# Nanobody mutations against a bacterial DUF3846 domain-containing protein

The nanobody covers a surface of this bacterial DUF3846 domain-containing protein made mostly of loops, where acidic side chains lie among exposed hydrophobic ones, together with a stretch near the C-terminus. All structures and binding changes described here are computational predictions rather than experimental observations.

Target sequence: MAAETKRLGLIELTGKHLLEGLSRMKAFLIDPAARTVTAYNFYGHQDDIAKAIECSDVHSIRVTSNETLYVDDNGLFNDEKLDHPWELVGYDSPLVGKALLLGCDAAGDIVPSNYERIKEMVFWRTEAEASVMFSWR

Starting nanobody: QVQLQESGGGLVQAGGSLRLSCAASGTTSRIFLMGWYRQAPGKERELVAGITSHGSTKYADSVKSRFTISRDNAKNTVYLQMNSLKPEDTAVYYCAADVLLGLVEKYWGQGTQVTVSS

The predicted pose of the binder on its target:
């Protein structure tokens, strides 16, 4: 019963994703408001990344030869996102908004990521620090 | 300490063009945001245009399609191409640069006057 119920639910969800040509990709979602970096099931093509991280335009950051981090390209200009700044080790700008880590292959196509070390590369800034960092707004 | 050297202001007739430049020096840290603000007499300073180190831009609505911001990261220099100038663009234009030094530090230029005559 439970396996069949899960199977029927999975069949409906899987069927929808198959009809759209989508498959599940393991990614990592950075959520600065929640202060979490978690494994994330990404369904979509590269064009769907902006929706997953809730922005209009995406900027990509090469983390390793095989790992790309997608961030809000215009986040520093979005007042709603400035309360939860964060930093990526080795990157010389504060970041705001959600981000998604995916793997990339030699052709530049997105692939699943198992790069757990991303969890060690994210520094959260406090709301007090955000107020000083973005006092121009 | 970061120093900002502005140039390119002046007097121009309505419909004309100016190009402002601002070179930053005095830091080894990347300037992650550069931009232009302006202040007309009796008004508050307002953002005109900003550009990040990776090329993302923002414009005030009043200058969209007329002004273009660009930067040369190797020279730490930002440019503002101002076309189709209007008398309401008359203001002191200030360059700004933001650097991440533990916290964000914002630096200002001394300002350059832009005057648009009708």

Numbering runs sequentially along each chain rather than by an antibody scheme. At the start, CDR1 touches target Leu76, Phe77, Trp136 and the Asp92–Pro94 loop. CDR2 meets target His59, Asp73, Asn74 and Phe77, while CDR3 reaches Asp92–Pro94 and residues from Arg125 to Trp136. All mutations are in the nanobody, and each design is compared with its parent, the best design up to that point.

## 1. Thr52→Asn

Thr52 in CDR2 rests against target Phe77. Replacing it with Asn is computed to be neutral, and the parent is kept. Asn52 gives up the ring contact for a hydrogen bond to the backbone of target Asp73, while nanobody Ser56 loses its bond to target Asn74. Gains and losses probably cancel.

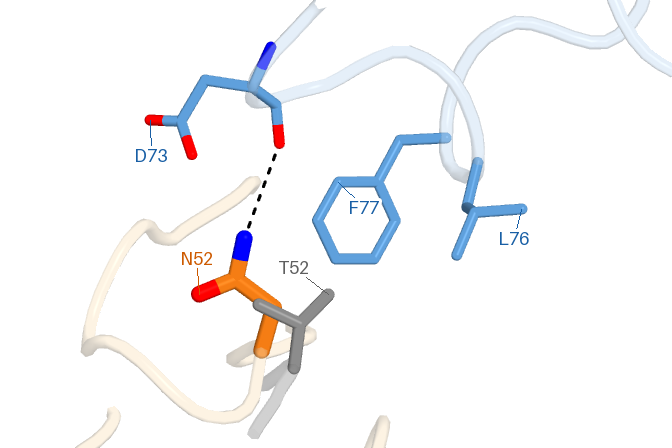
Thr52→Asn near target Asp73, Leu76 and Phe77, with the old side chain in gray, the new one in orange and target residues in blue. Each close-up shows one of several predicted models, with close polar atoms joined by dashes; the text follows the consensus of the predictions, so the two can differ.

## 2. Val104→Thr

Val104 in CDR3 packs against target Met133. With Thr here, the design is expected to be a stronger binder and becomes the parent. Thr104 keeps the packing and hydrogen-bonds to the Met133 backbone, and nanobody Asp98 now touches target Trp136. The likely advantage is that Thr adds a hydroxyl while preserving the branched shape of Val.

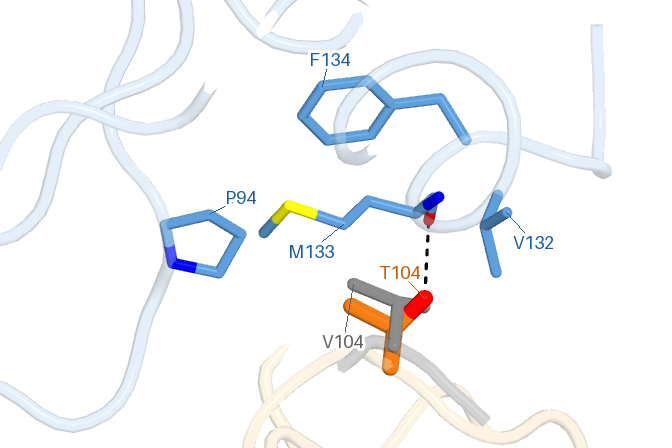
Val104→Thr beside target Val132, Met133 and Phe134.

## 3. Phe32→Leu and Thr104→Ser

Phe32 in CDR1 lies against target Leu76, Ser93, Pro94 and Trp136, and Thr104 holds Met133. The pair of mutations is computed to be highly unfavorable. No reliable binding pose emerges. Both remove nonpolar surface, an aromatic ring in one case and a methyl group in the other, so either could be responsible.

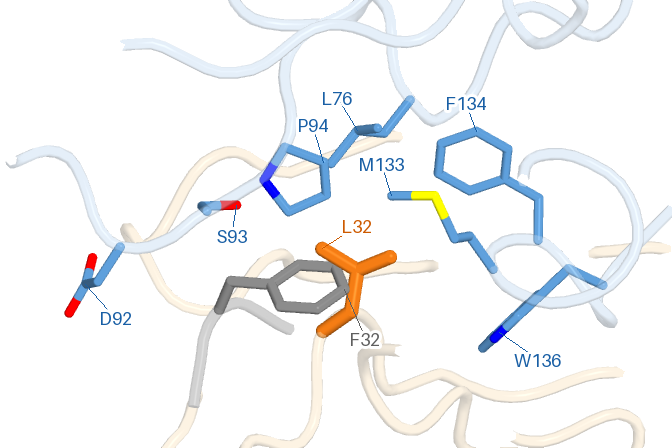
Phe32→Leu among target Leu76, Ser93, Pro94 and Trp136.

## 4. Ser29→Arg and Ser56→His

Ser29 in CDR1 only grazes target Asp92, whereas Ser56 in CDR2 hydrogen-bonds to Asn74 and the backbone of Asp73. This design is expected to be a much weaker binder. Arg29 finds no lasting partner. His56 touches target Asp57 and Phe77 and bonds to Asp73 and Asn74, but both it and nanobody His54 lack the parent's bonds to the Asp73 backbone. The ring may unsettle CDR2, though its effect is not isolated.

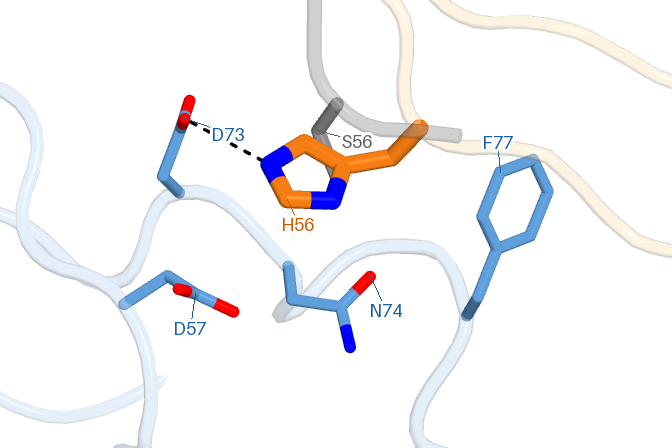
Ser56→His with target Asp57, Asp73, Asn74 and Phe77.

## 5. Ser56→Arg

Ser56, the small hydrogen-bonding partner of target Asp73 and Asn74, now changes alone. Arg is computed to be very unfavorable in this parent. It forms salt bridges with target Asp57 and Asp73, yet nanobody His54 and Thr104 lose their bonds to the target backbone, and Asp98 leaves target Trp136. Accommodating the long side chain here seems to cost more than the charge pairing returns.

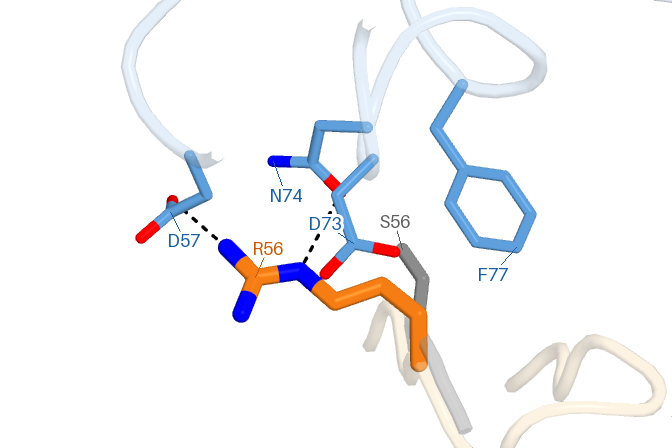
Ser56→Arg facing target Asp57, Asp73 and Asn74.

## 6. Arg30→Trp and Leu101→Thr

Arg30 in CDR1 forms a salt bridge with target Asp92, and Leu101 in CDR3 has no persistent target contact. Together the mutations are computed to be favorable, and both pass into the new parent. Trp30 lies against Asp92 without the charge pair, and Thr101 stays clear of the target. The contacts do not explain the gain, nor show which mutation supplies it.

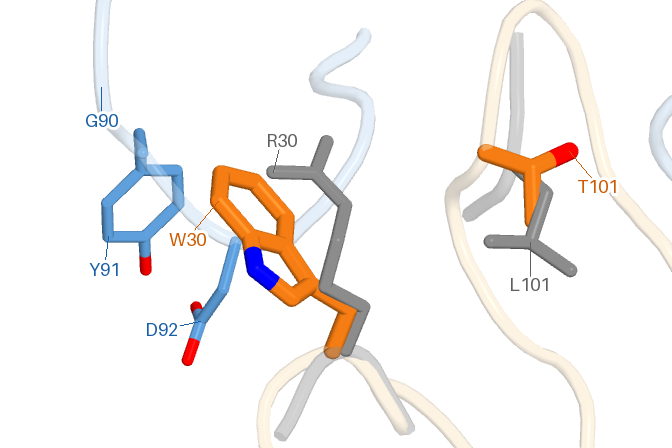
Arg30→Trp and Leu101→Thr, shown with target Gly90, Tyr91 and Asp92.

## 7. Leu100→Ile and Leu103→Val

In CDR3, Leu100 covers target Glu87, Asp92, Ser93 and Pro94, while Leu103 meets Arg125, Glu129 and Met133. A much weaker binder is expected from these two substitutions. Ile100 retains only target Pro94, and Val103 just brushes Arg125. Both are still hydrophobic, but branching next to the backbone probably keeps them from spreading over the surface as Leu does.

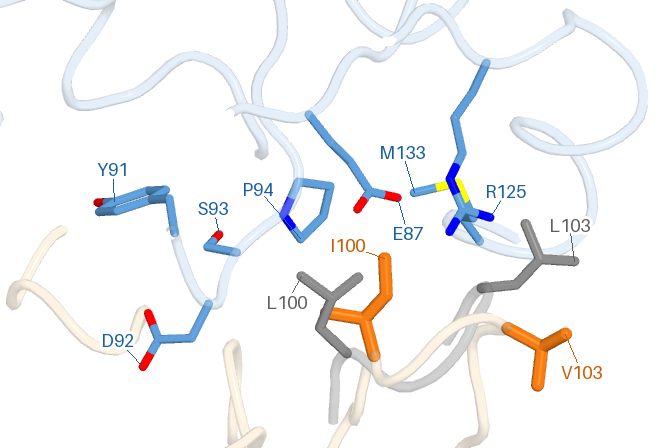
Leu100→Ile and Leu103→Val near target Glu87, Asp92, Pro94, Arg125 and Met133.

## 8. His54→Ser, Leu100→Thr and Lys106→Asn

His54 contacts target His59, Leu100 covers Glu87 and the Asp92–Pro94 loop, and Lys106 hydrogen-bonds to Ser135. The combination is computed to be strongly unfavorable. The complex cannot be modelled with confidence. Shortening contact residues in both CDR2 and CDR3 plausibly removes too much of the interface.

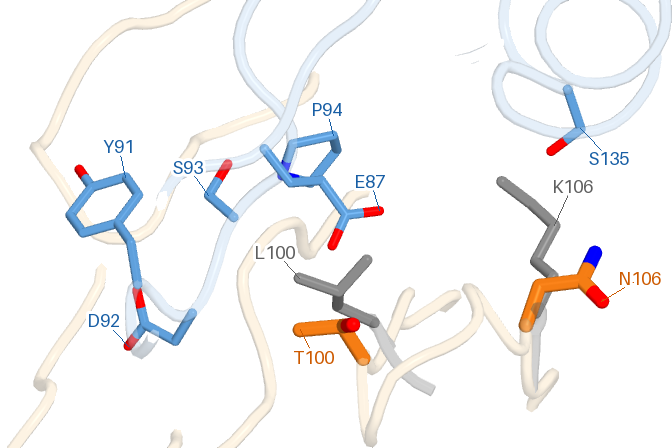
Leu100→Thr and Lys106→Asn, laid onto the parent's pose, with target Glu87, Asp92, Pro94 and Ser135.

## 9. Ser29→Tyr, Trp30→Lys and Leu33→Ile

In CDR1, Ser29 skims target Asp92, Trp30 rests on it, and Leu33 touches Phe77 and Trp136. The design is expected to be a weaker binder. Tyr29 makes no stable contact, Lys30 meets Asp92 without a salt bridge, and Ile33 trades target Trp136 for Leu76. Nanobody Lys106 picks up Trp136, but Phe32 loses it, and Leu100 slips off target Glu87 and Asp92. This looser packing may account for the decline.

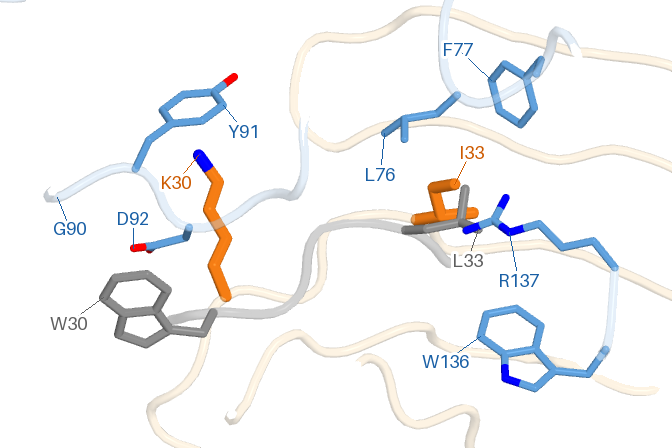
Leu33→Ile and Trp30→Lys with target Leu76, Phe77, Asp92 and Trp136.

## 10. Trp30→Thr and Ser56→Arg

Trp30 lies on target Asp92, and Ser56 bonds to Asp73 and Asn74. Changing both is computed to be very unfavorable. The nanobody has no dependable placement on the target. Arg56 was costly by itself in design 5, so this says little about Thr30.

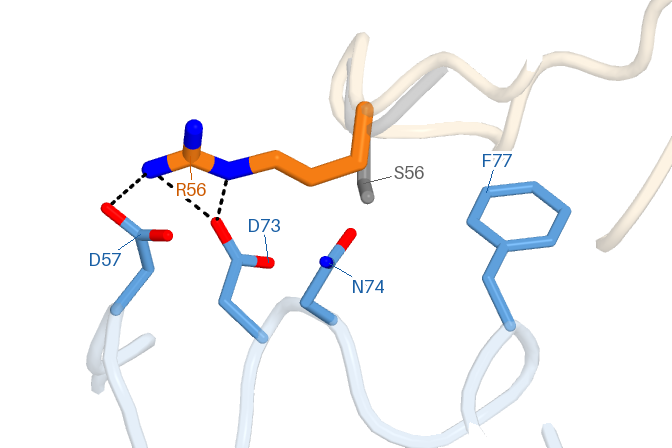
Ser56→Arg alongside target Asp57, Asp73, Asn74 and Phe77.

## 11. Thr52→Arg, Asp98→Gln and Leu103→Phe

Thr52 touches target Phe77, Asp98 touches Trp136, and Leu103 lies along Arg125, Glu129 and Met133. The triple mutant is expected to be a far weaker binder. Its pose is too uncertain for contacts to be assigned. Every replacement is larger than the original, so crowding is a possible cause.

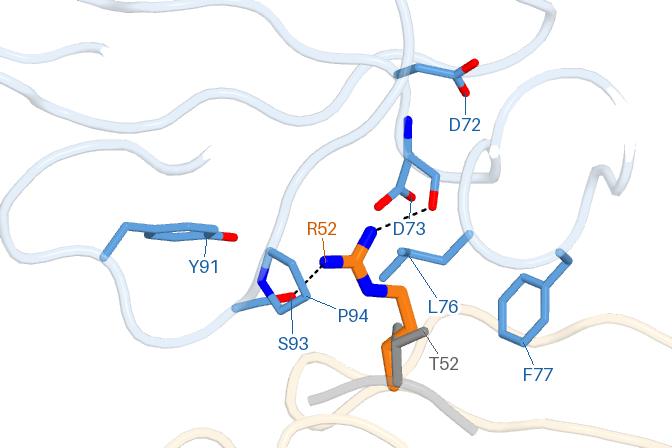
Thr52→Arg near target Asp73, Leu76, Phe77 and Pro94.

## 12. Ser56→Arg

Ser56 still bonds to target Asp73 and Asn74, and Arg now replaces it in the parent carrying Trp30 and Thr101. The mutation is again computed to be highly unfavorable. Arg56 pairs with target Asp57 and touches Asp73 but misses Asn74. Nanobody Phe32 loses target Trp136, and Leu103 loses Arg125 and Met133. These distant losses suggest that Arg, introduced alone, shifts how the whole nanobody sits.

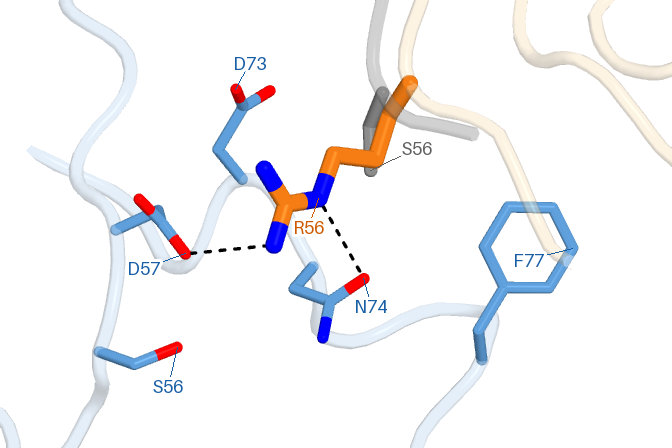
Ser56→Arg in the nanobody, with target Asp57, Asp73, Asn74 and Phe77.

## 13. Leu100→Asn and Lys106→Ser

Leu100 packs over target Glu87 and Asp92–Pro94, and Lys106 reaches Ser135. With Asn and Ser in their places, the design is expected to be a much weaker binder. No well-defined complex is predicted. As in design 8, a polar residue at 100 accompanies a shorter one at 106, and lost hydrophobic cover is a plausible contributor.

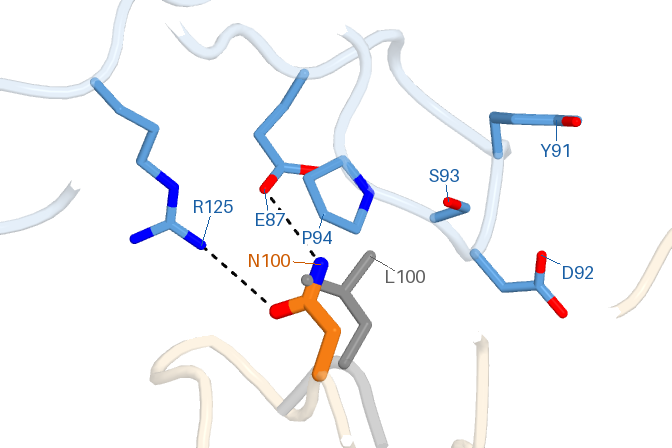
Leu100→Asn beside target Glu87, Asp92, Ser93 and Pro94.

## 14. Trp30→His, Leu100→Ser and Leu103→Asp

Trp30 and Leu100 both contact the target's Asp92 loop, while Leu103 meets Arg125, Glu129 and Met133. These mutations are computed to be strongly unfavorable as a set. The binding pose is again unresolved. CDR3 loses much of its nonpolar surface, and Asp103 could also be repelled by target Glu129.

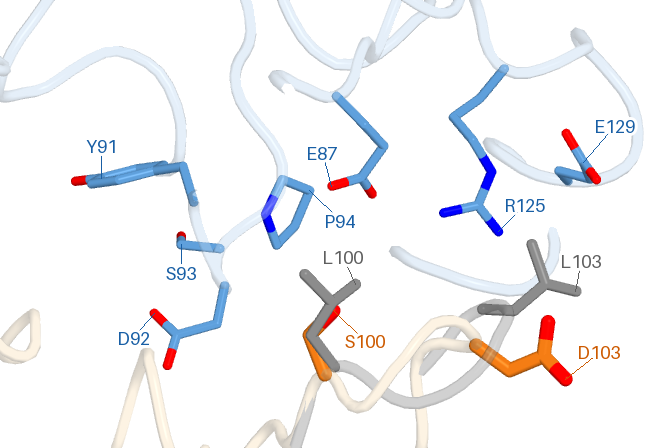
Leu100→Ser and Leu103→Asp with target Glu87, Pro94, Arg125 and Glu129.

## 15. Trp30→Arg and His54→Arg

Trp30 rests on target Asp92, and His54 on target His59. Putting Arg at both positions is expected to give a far weaker binder. Arg30 restores the original salt bridge and Arg54 hydrogen-bonds to His59, but nanobody Ser56 comes away from target Asp73, and Phe32 from Trp136. The new polar contacts apparently fail to compensate for the disturbed fit.

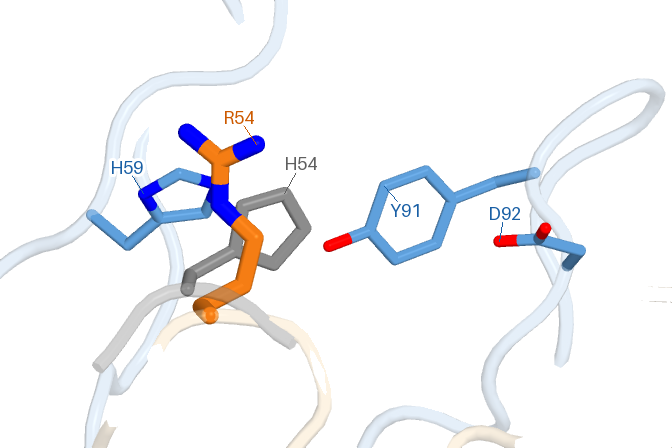
His54→Arg near target His59, Tyr91 and Asp92.

## 16. Ser56→Ile and Thr104→Arg

Ser56 hydrogen-bonds to target Asn74 and the Asp73 backbone, and Thr104 to the Met133 backbone. The double substitution is computed to be very unfavorable. It yields no trustworthy pose. Each mutation replaces a compact hydroxyl-bearing residue with a bulkier one, which may release both CDR2 and CDR3 from the target.

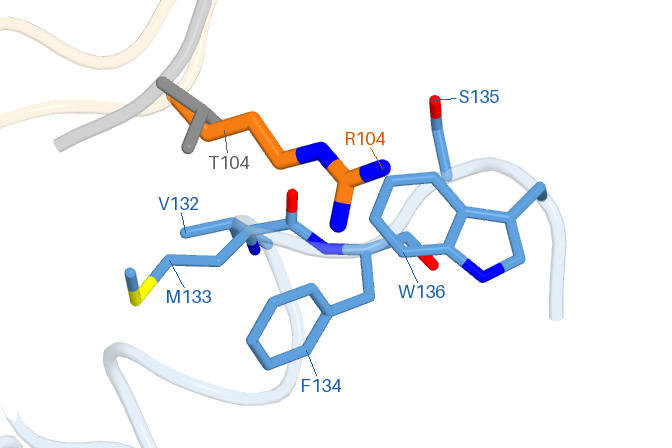
Thr104→Arg, laid onto the parent's pose, with target Val132, Met133, Ser135 and Trp136.

## 17. Leu100→Trp

Leu100 covers target Glu87, Asp92, Ser93 and Pro94. With Trp here, the design is expected to bind about as well as the parent, which stays in place. Trp100 keeps those contacts and extends to target Arg125 and Met133, while nanobody Leu103 loses both of these and Glu129. The indole seems to take over its neighbor's role, leaving no net gain.

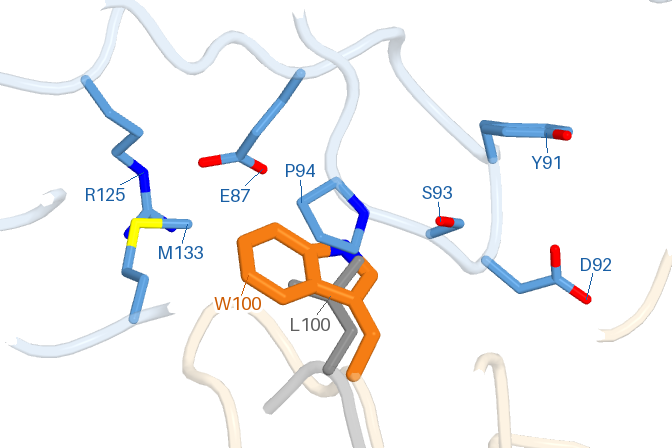
Leu100→Trp among target Glu87, Asp92, Pro94, Arg125 and Met133.

## 18. Ser53→Lys, Ser56→Arg and Leu100→Trp

Ser53 in CDR2 makes only glancing contact with target Asp92, Ser56 bonds to Asp73 and Asn74, and Leu100 covers Glu87 and Asp92–Pro94. The combination is computed to be favorable, and all three mutations are kept.

Lys53 forms a salt bridge with target Asp92, Arg56 with Asp57 and Asp73, and the unchanged Lys58 with Asp79. Trp100 reaches target Met133 as nanobody Leu103 again loses its contacts. Since Arg56 alone was costly and Trp100 alone neutral, the mutations may cooperate, settling CDR2 where its positive charges can all find partners. Lys53 was never tried alone, so its share is unknown.

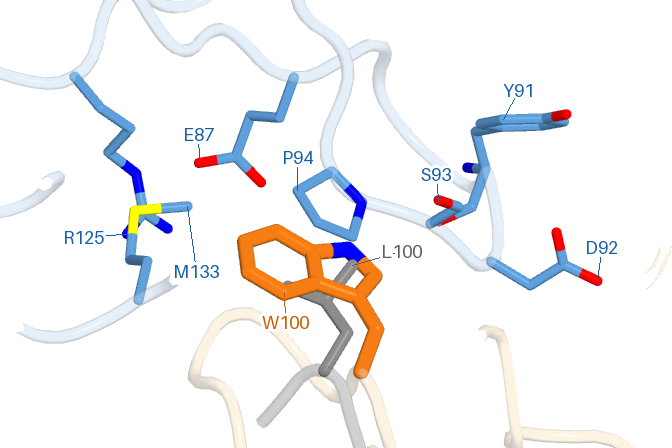
Leu100→Trp with target Glu87, Asp92, Ser93, Pro94 and Met133.

## The resulting nanobody

Design 18 is the best overall. It carries Arg30→Trp, Ser53→Lys, Ser56→Arg, Leu100→Trp, Leu101→Thr and Val104→Thr. Its interface is modelled with confidence, and it is expected to be a much stronger binder than the starting nanobody.

Final sequence: QVQLQESGGGLVQAGGSLRLSCAASGTTSWIFLMGWYRQAPGKERELVAGITKHGRTKYADSVKSRFTISRDNAKNTVYLQMNSLKPEDTAVYYCAADVWTGLTEKYWGQGTQVTVSS

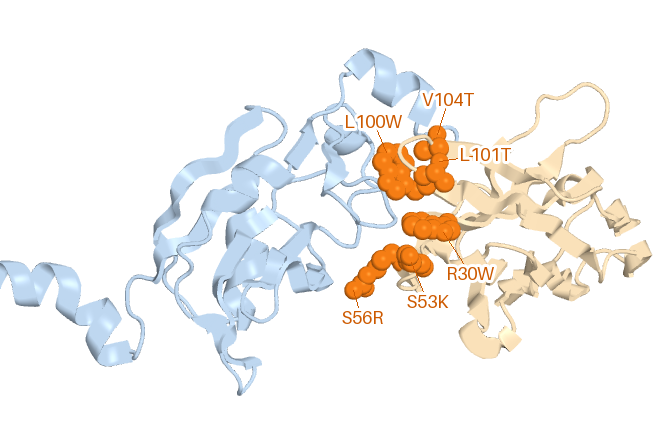
The whole final complex, with the target in pale blue, the nanobody in pale orange and side chains that differ from the start as orange spheres.

## What this target wants from a binder

The predictions favor large hydrophobic side chains over target Leu76, Phe77, Pro94 and Trp136. Nanobody Phe32 and Leu33 provide this cover, along with Leu or Trp at 100. At 104 they favor Thr, which packs on target Met133 and bonds to its backbone, the only gain traced to a single mutation. Nanobody Thr52, His54, Asp98 and Lys106 retain contacts with target Phe77, His59, Trp136 and Ser135, respectively.

Positive charge on CDR2 suits the target's aspartates in the right combination: Lys53 at Asp92, Arg56 at Asp57 and Asp73, and Lys58 at Asp79. Arg56 appears in an improved design only alongside Lys53 and Trp100. Otherwise, the predictions favor Ser there.

They argue against adding salt bridges at the expense of the surrounding fit, and against small, polar or β-branched residues at 100, although those were only tried with other mutations. Shrinking several contact residues at once is also consistently disfavored.